Researcher: The target is a bacterial HicB family antitoxin from a type II toxin-antitoxin system: MDFYTTVLRKSGDYWVALCLENGLVGQGDTKDEAIRKLKEAIESFEEELEKDSDVYSAPISIKELHEFLTVEGKEPISEEYELRAVHA

The starting nanobody, numbered sequentially along its chain, is: DVQLVESGGGLVQAGGSLRLSCAASGFNFEDVIDYWGRQAPGKGREWVSFIDVEIGTPAYASSVKGRFTISRDNAKNTLYLQMNNLKPEDTALYYCAKLSVEGNTLRASWGQGTQVTVSS

Computed backbone of the complex, before any changes:
């Protein structure tokens, strides 16, 4: 099991969880649901990687992180965020 | 490796002020995000504030905007959270985190937290 660095933001009526180490996302009506969906995405990705060596993920870039957090690097895109270590 | 140690927590009456510090030590990596979060007993984790180092403009949770101020002292490698007009609902374990760049990789470092208790 690994720890993943996850940034969550509320987008309208749902939450989006972004994993910084692999760029995978989960979303749901609550923070816990978004994280559960993210864990499912990570698990599915790891299964596909075992089947096909051409499957690829990469850590998100600084630019992608800024775009997740802010509008044009000036103001927060949301009013609710969280930085969390996720065990998966 | 960056290590983070919070300090400045304690017991304070409602309406009071505290300043939290988060001292960073270890290798000097390029900072990207400085972050304060909190966790109250029986409640989930809640963000408080972050600052994007390149942009310099801080962001705050609506529950603390206008009362809390995040700042940095680069010479001391220290992140601060000034908390004014404290309320009982601000009672929580406050922790800092830093996202920094090592080579081509973003890395997170986490503090263990400092307790803030606001009595009515």
């Amino acid at each position: 099991m690994d720890f993943y660095t996850t940034v969550l933001r509320k987008s309208g009526d749902y939450w989006v969880a972004l994993c910084l180490e692999n760029g995978l996302v989960g979303q749901g009506d609550t923070k816990d649901e978004a994280i559960r969906k993210l864990k499912e995405a990570i698990e599915s990705f790891e299964e596909e990687l075992e089947k096909d060596s051409d499957v690829y993920s990469a850590p998100i870039s600084i630019k992608e992180l800024h775009e997740f957090l802010t509008v044009e690097g000036k103001e927060p895109i949301s009013e609710e965020y969280e930085l969390r270590a996720v065990h998966a | 490796d960056v290590q983070l140690v919070e300090s400045g927590g304690g017991l304070v009456q409602a309406g009071g002020s505290l300043r939290l510090s988060c001292a960073a030590s270890g290798f000097n990596f390029e900072d990207v995000i400085d972050y304060w979060g909190r966790q109250a007993p029986g409640k989930g984790r809640e963000w408080v504030s972050f600052i994007d180092v390149e942009i310099g403009t801080p962001a705050y949770a609506s529950s603390v905007k206008g009362r809390f101020t995040i700042s940095r002292d680069n010479a001391k490698n220290t992140l601060y959270l000034q908390m004014n007009n404290l309320k009982p609902e601000d009672t929580a374990l406050y922790y800092c985190a830093k996202l920094s760049v090592e080579g081509n990789t973003l890395r997170a470092s986490w503090g263990q937290g400092t307790q803030v208790t606001v009595s009515s």

Modeller: Every structure and binding outcome here is a computed prediction, not a measurement.

Researcher: Is predicted binding diminished when the binder takes D52L and P58A, both in CDR2?

Modeller: No, it is greatly enhanced, and this variant becomes the reference. The starting design has no reliable placement on the target. Now L52 rests against target H66, while A58 only grazes target P76. Losing a charge may help the packing, and losing proline may relax the backbone, but their contributions cannot be separated.

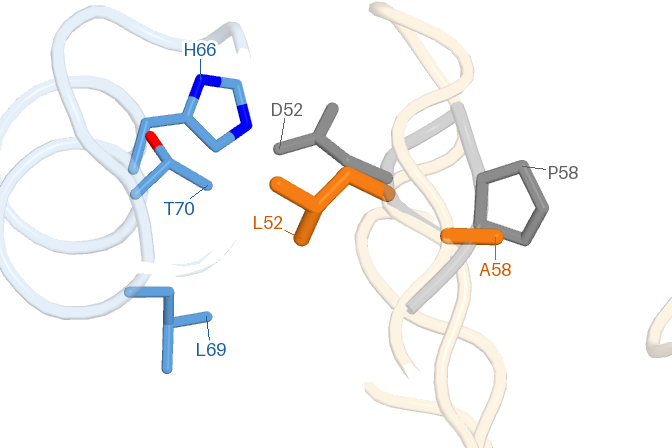
D52L and P58A are shown near target H66, L69 and T70, with old side chains gray, new ones orange and target residues blue. Throughout, dashed lines are the polar contacts of just the one model drawn; the description keeps to bonds found in a majority of the models.

Researcher: Would T105Q, in CDR3, bind less well than the reference?

Modeller: No, it is predicted to bind about as well, and the reference stays. Either side chain lies against target P59. Binder R107 loses its packing and salt bridge with target E21, which suggests that this pairing is dispensable here.

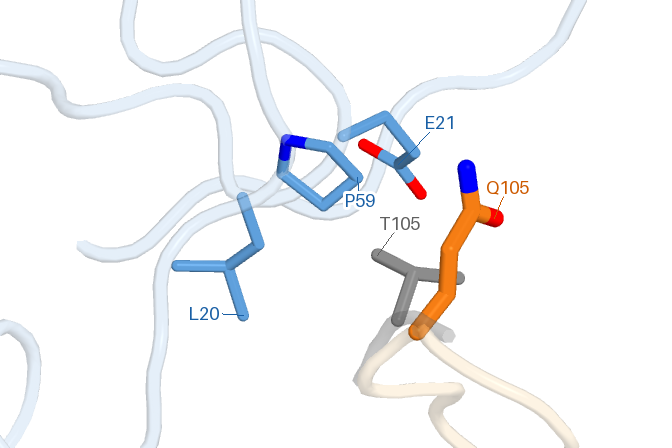
T105Q is shown with target L20, E21 and P59.

Researcher: True or false: T57I in CDR2 with L99K in CDR3 binds less tightly than the reference.

Modeller: True, far less tightly in the prediction, so both are dropped. The binder sits differently. Its residue 57 trades a hydrogen bond to the target's G73 backbone for a faint contact with target L83. Binder L99 packs against target L20, whereas K99 meets target M1, hydrogen-bonds to the F3 backbone and forms a salt bridge with E21. New polar contacts need not mean a better interface.

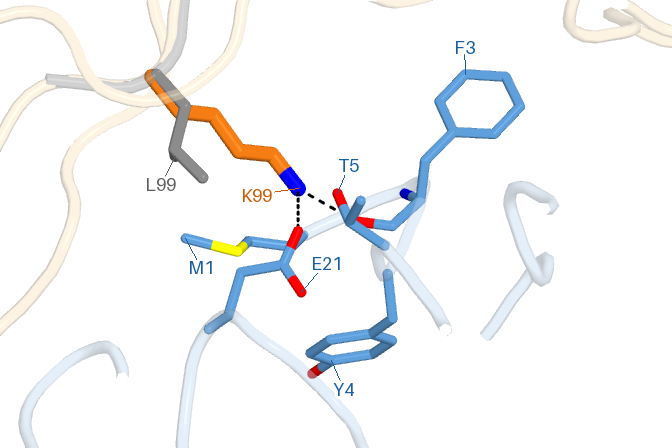
L99K is shown with target M1, F3, Y4, T5 and E21, the old binder laid onto the new pose.

Researcher: Briefly: V101L, in CDR3, and predicted binding?

Modeller: It improves, and L101 joins the reference. Both valine and leucine only brush target I62, and binder T105 loses its packing against target P59, so the contacts do not explain the gain.

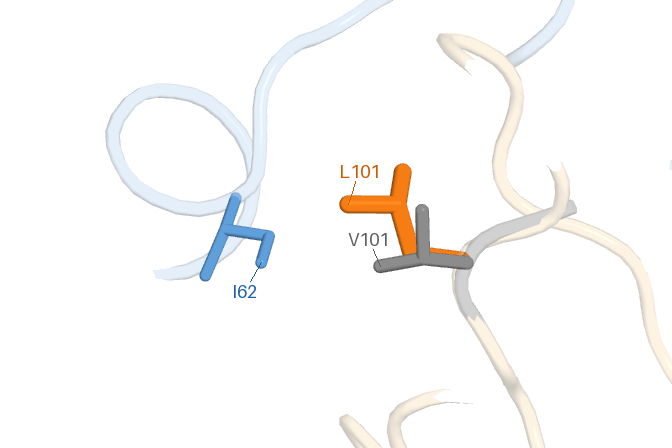
V101L is shown beside target I62.

Researcher: Is binding diminished by A108F, in CDR3?

Modeller: Yes, the predicted loss is large, so alanine stays. It hardly reaches target T5 and L83. Phenylalanine presses against both, but binder L106 loses its packing with target L65, and binder R107 its salt bridge to target E21. The bulky ring may displace the neighbouring loop residues.

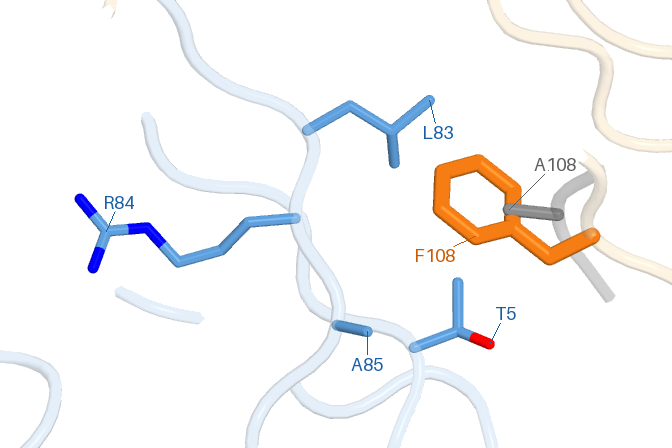
A108F is shown with target T5, L83, R84 and A85.

Researcher: Would T57S bind less well than the reference?

Modeller: Yes, it is expected to bind far less well, and is set aside. Serine keeps the hydrogen bond to the target's G73 backbone, yet binder Y35 stops packing against target E82, and the salt bridge to target E21 goes. That hydrogen bond alone seems insufficient; threonine's extra methyl may help hold CDR2 in shape.

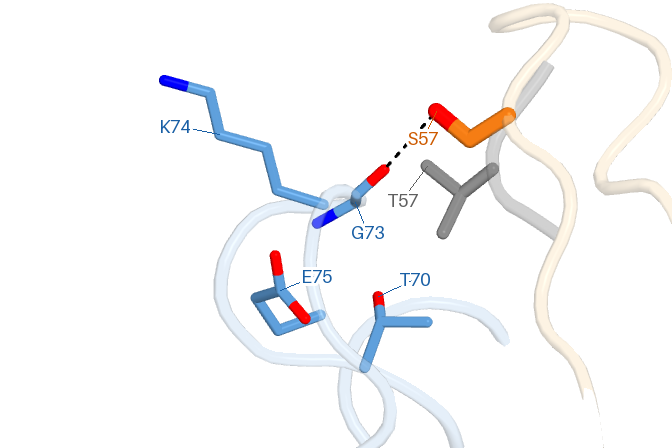
T57S is shown with target T70, G73, K74 and E75.

Researcher: True or false: F50M in CDR2 with R107H in CDR3 binds less tightly than the reference.

Modeller: True, modelled binding is much weaker, and neither is kept. Binder F50 spans target L69 and Y81, while methionine retains only Y81. H107 loses the salt bridge to target E21. Binder E54 gains packing and a hydrogen bond with target H66, but binder L52 leaves that histidine, binder I33 leaves target L65, and binder T57 loses its hydrogen bond. Either change could be responsible.

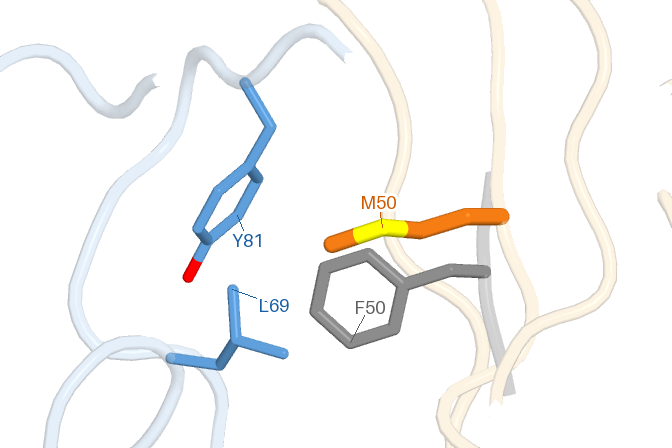
F50M is shown with target L69 and Y81.

Researcher: Briefly: T57S with A59W, both in CDR2, and predicted binding?

Modeller: It is severely impaired, so the reference stands. The binder shifts, and S57 just brushes target H66, without the bond to G73. Where binder A59 sits against target P76, tryptophan covers L69, T70 and Y81. Binder Y35 also loses its hydrogen bond to target L83. Since T57S fares badly alone, this step shows only that tryptophan fails to rescue it.

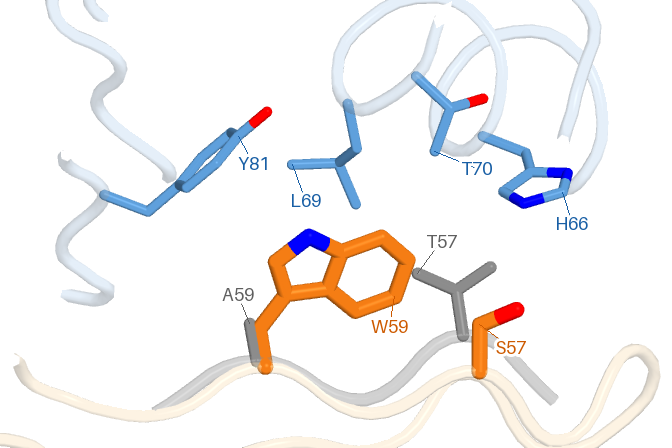
A59W and T57S are shown with target H66, L69, T70 and Y81, the old binder laid onto the new pose.

Researcher: Is binding diminished in the L52I variant?

Modeller: Yes, computed binding falls, and leucine stays. Isoleucine keeps the contact with target H66 and adds L69, but binder I55 comes away from H66. Branching closer to the backbone may disturb how these neighbours fit the target helix.

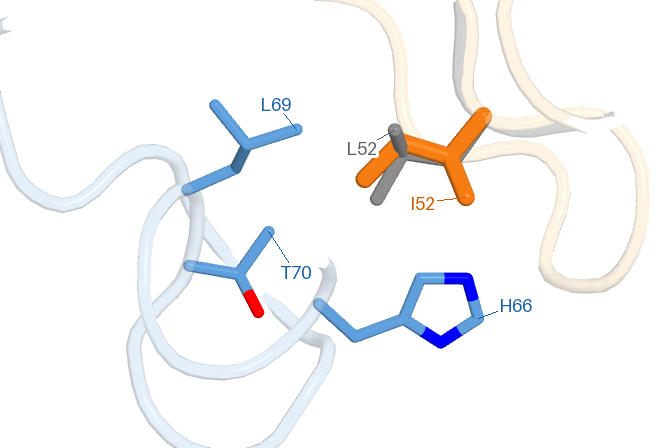
L52I is shown with target H66, L69 and T70.

Researcher: Would T57H bind less well than the reference?

Modeller: Yes, far less well by prediction, and it is dropped. The variant has no dependable placement from which to read contacts. An imidazole ring is probably a poor fit where threonine's small side chain approaches the target backbone at G73.

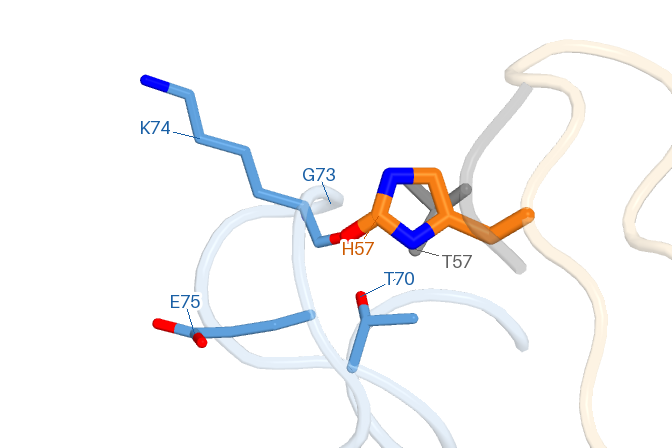
T57H is shown with target T70, G73, K74 and E75.

Researcher: True or false: Y35P, in CDR1, binds less tightly than the reference.

Modeller: True, with a large predicted loss, so tyrosine stays. It lies against target E82 and L83 and hydrogen-bonds to the L83 backbone. With proline, no convincing complex emerges. Proline lacks the aromatic ring and hydroxyl, and may also distort the binder's backbone.

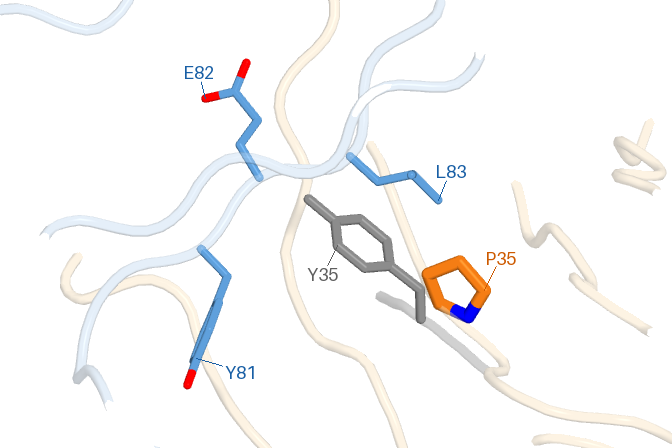
Y35P is shown with target Y81, E82 and L83.

Researcher: Briefly: Y35D with R107Y, and predicted binding?

Modeller: It is impaired, and neither carries forward. Neither new residue keeps a stable contact, so Y35's hold on target E82 and L83 disappears, along with the salt bridge to E21. Elsewhere, binder K65 pairs with target E79 and binder W110 meets target A85, while binder L106 leaves target L65. The gains may cushion the loss.

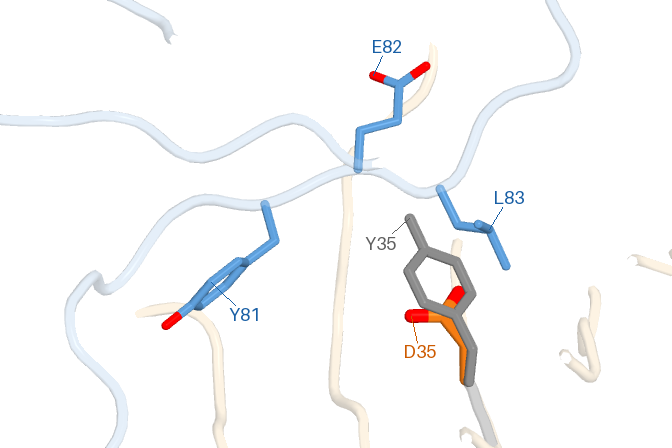
Y35D is shown with target Y81, E82 and L83.

Researcher: Is binding diminished by I33L, in CDR1?

Modeller: No, predicted binding is enhanced, and L33 enters the reference. Isoleucine packs against target L65, whereas leucine only skims L65 and L69. These lighter contacts offer no clear reason for the improvement.

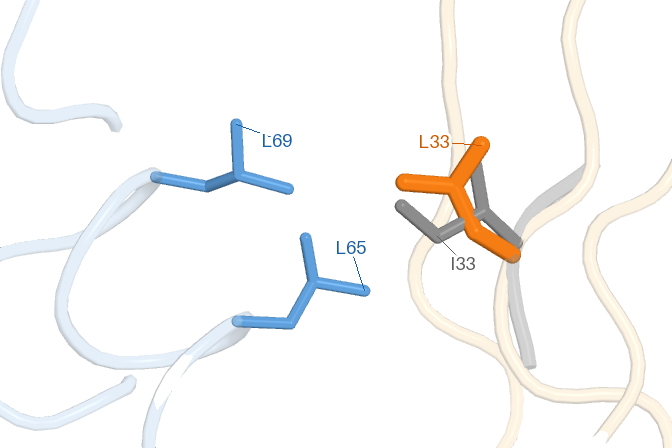
I33L is shown with target L65 and L69.

Researcher: Would A108N bind less well than this reference?

Modeller: Yes, modelled binding is far weaker, so alanine remains. Both residues only graze target T5, but the binder shifts. Its Y35 loses the packing with target E82 and the hydrogen bond to L83, and its framework W47 moves from target E80 to E82 and L83. Together with A108F, this suggests little tolerance for a larger side chain, polar or not.

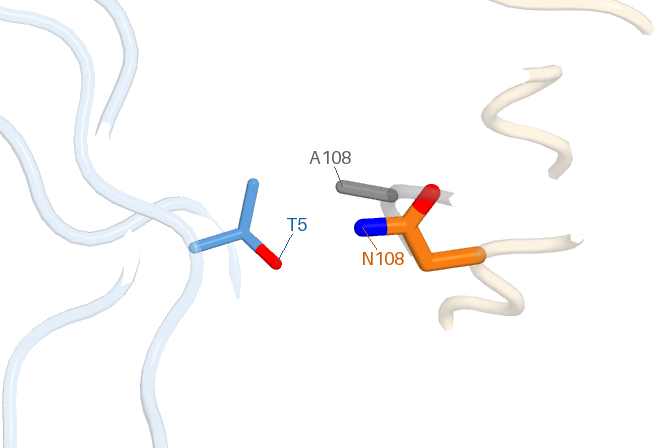
A108N is shown beside target T5.

Researcher: True or false: V32I, in CDR1, binds less tightly than the reference.

Modeller: False; predicted binding is roughly equal, and the reference keeps valine. Both side chains rest on target I62, so the extra carbon appears to add little.

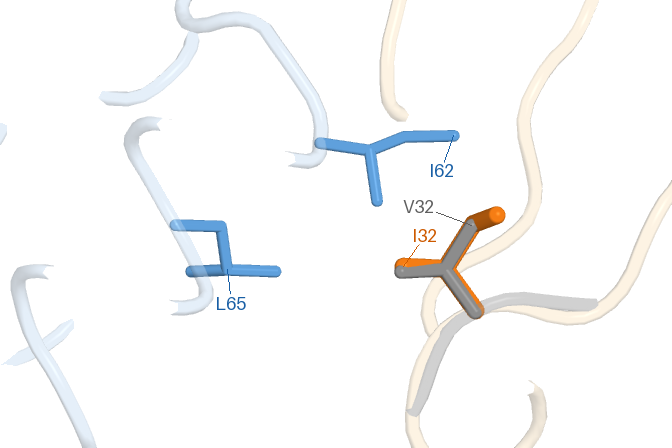
V32I is shown with target I62 and L65.

Researcher: Briefly: V32L with the CDR3 change N104G, and predicted binding?

Modeller: It is greatly impaired, and both are discarded. Binder residue 32 still meets target I62. Glycine gives up asparagine's slight contacts with target P59 and I60, and binder L106 loses its packing against target L65. Glycine may loosen CDR3, or leucine may fit poorly; this step cannot distinguish them.

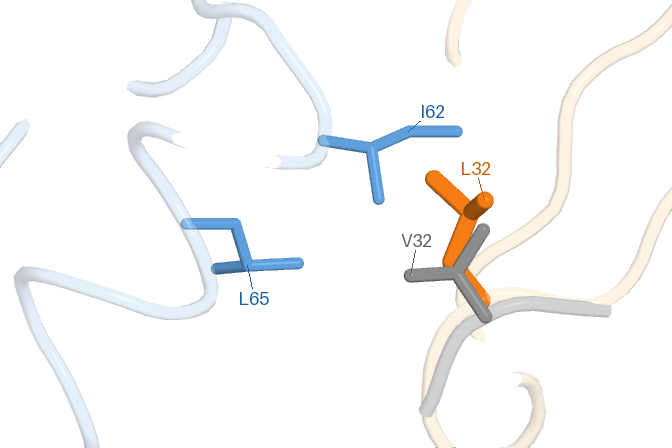
V32L is shown with target I62 and L65.

Researcher: Is binding diminished in the Y35R variant?

Modeller: Yes, sharply in the prediction, and it is not kept. No reliable bound arrangement appears. Arginine can donate hydrogen bonds, but its flexible, charged chain probably cannot reproduce tyrosine's fit against target E82 and L83.

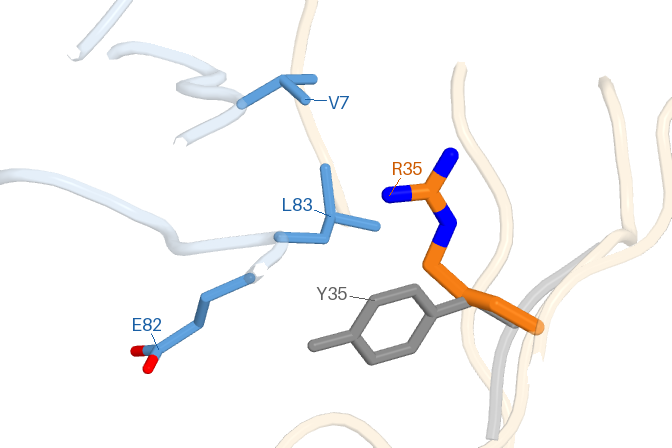
Y35R is shown with target V7, E82 and L83, the variant laid onto the earlier design's pose.

Researcher: Would L99K with R107G bind less well than the reference?

Modeller: Yes, it is predicted to bind far less well, so the reference holds. There, binder L99 nestles against target L20 and L83, and binder R107 pairs with target E21. The variant cannot be placed with confidence. A charge between two leucines is plausibly costly, and both variants containing L99K fare badly, but neither isolates it.

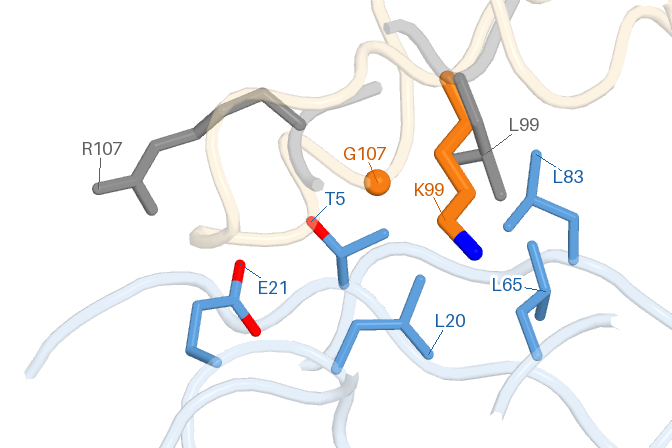
L99K and R107G are shown with target T5, L20, E21, L65 and L83, the variant laid onto the earlier design's pose.

Researcher: Which design ranks highest overall?

Modeller: The one carrying I33L, D52L, P58A and V101L. It has a confidently modelled interface and is predicted to bind far better than the start. Its sequence is: DVQLVESGGGLVQAGGSLRLSCAASGFNFEDVLDYWGRQAPGKGREWVSFILVEIGTAAYASSVKGRFTISRDNAKNTLYLQMNNLKPEDTALYYCAKLSLEGNTLRASWGQGTQVTVSS

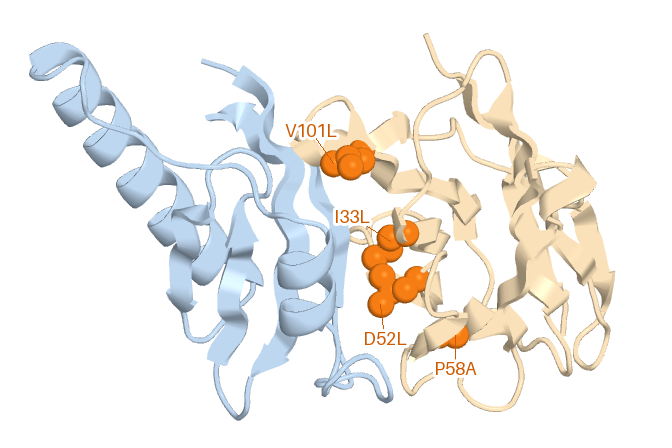
The whole final complex shows the target in pale blue and the binder in pale orange, with side chains that differ from the start as orange spheres.

Researcher: What does this target want from a binder?

Modeller: The predictions favor aromatic side chains along the target's Y81 to A85 strand. Binder Y35 supplies packing and a hydrogen bond to the backbone there, joined by F50 and the framework residues W47 and W110, though neither tryptophan is varied.

Against the target helix from I62 to L69, they favor nonpolar binder residues: valine or isoleucine at 32, leucine at 33, 52 and 101, and the existing I55 and L106. Shape matters, since leucine outranks isoleucine at both 33 and 52. Binder L99 adds hydrophobic contact with target L20 and L83. At the target's G73 to P76 loop, threonine is preferred at binder position 57, with A59 alongside. Binder T105 and R107 meet target E21, although the salt bridge can go without an evident predicted cost.

The predictions argue against replacing binder Y35 or T57, or enlarging A108, and, less certainly, against a charge at 99. Extra contacts at one position deserve caution when they come with losses elsewhere in the interface.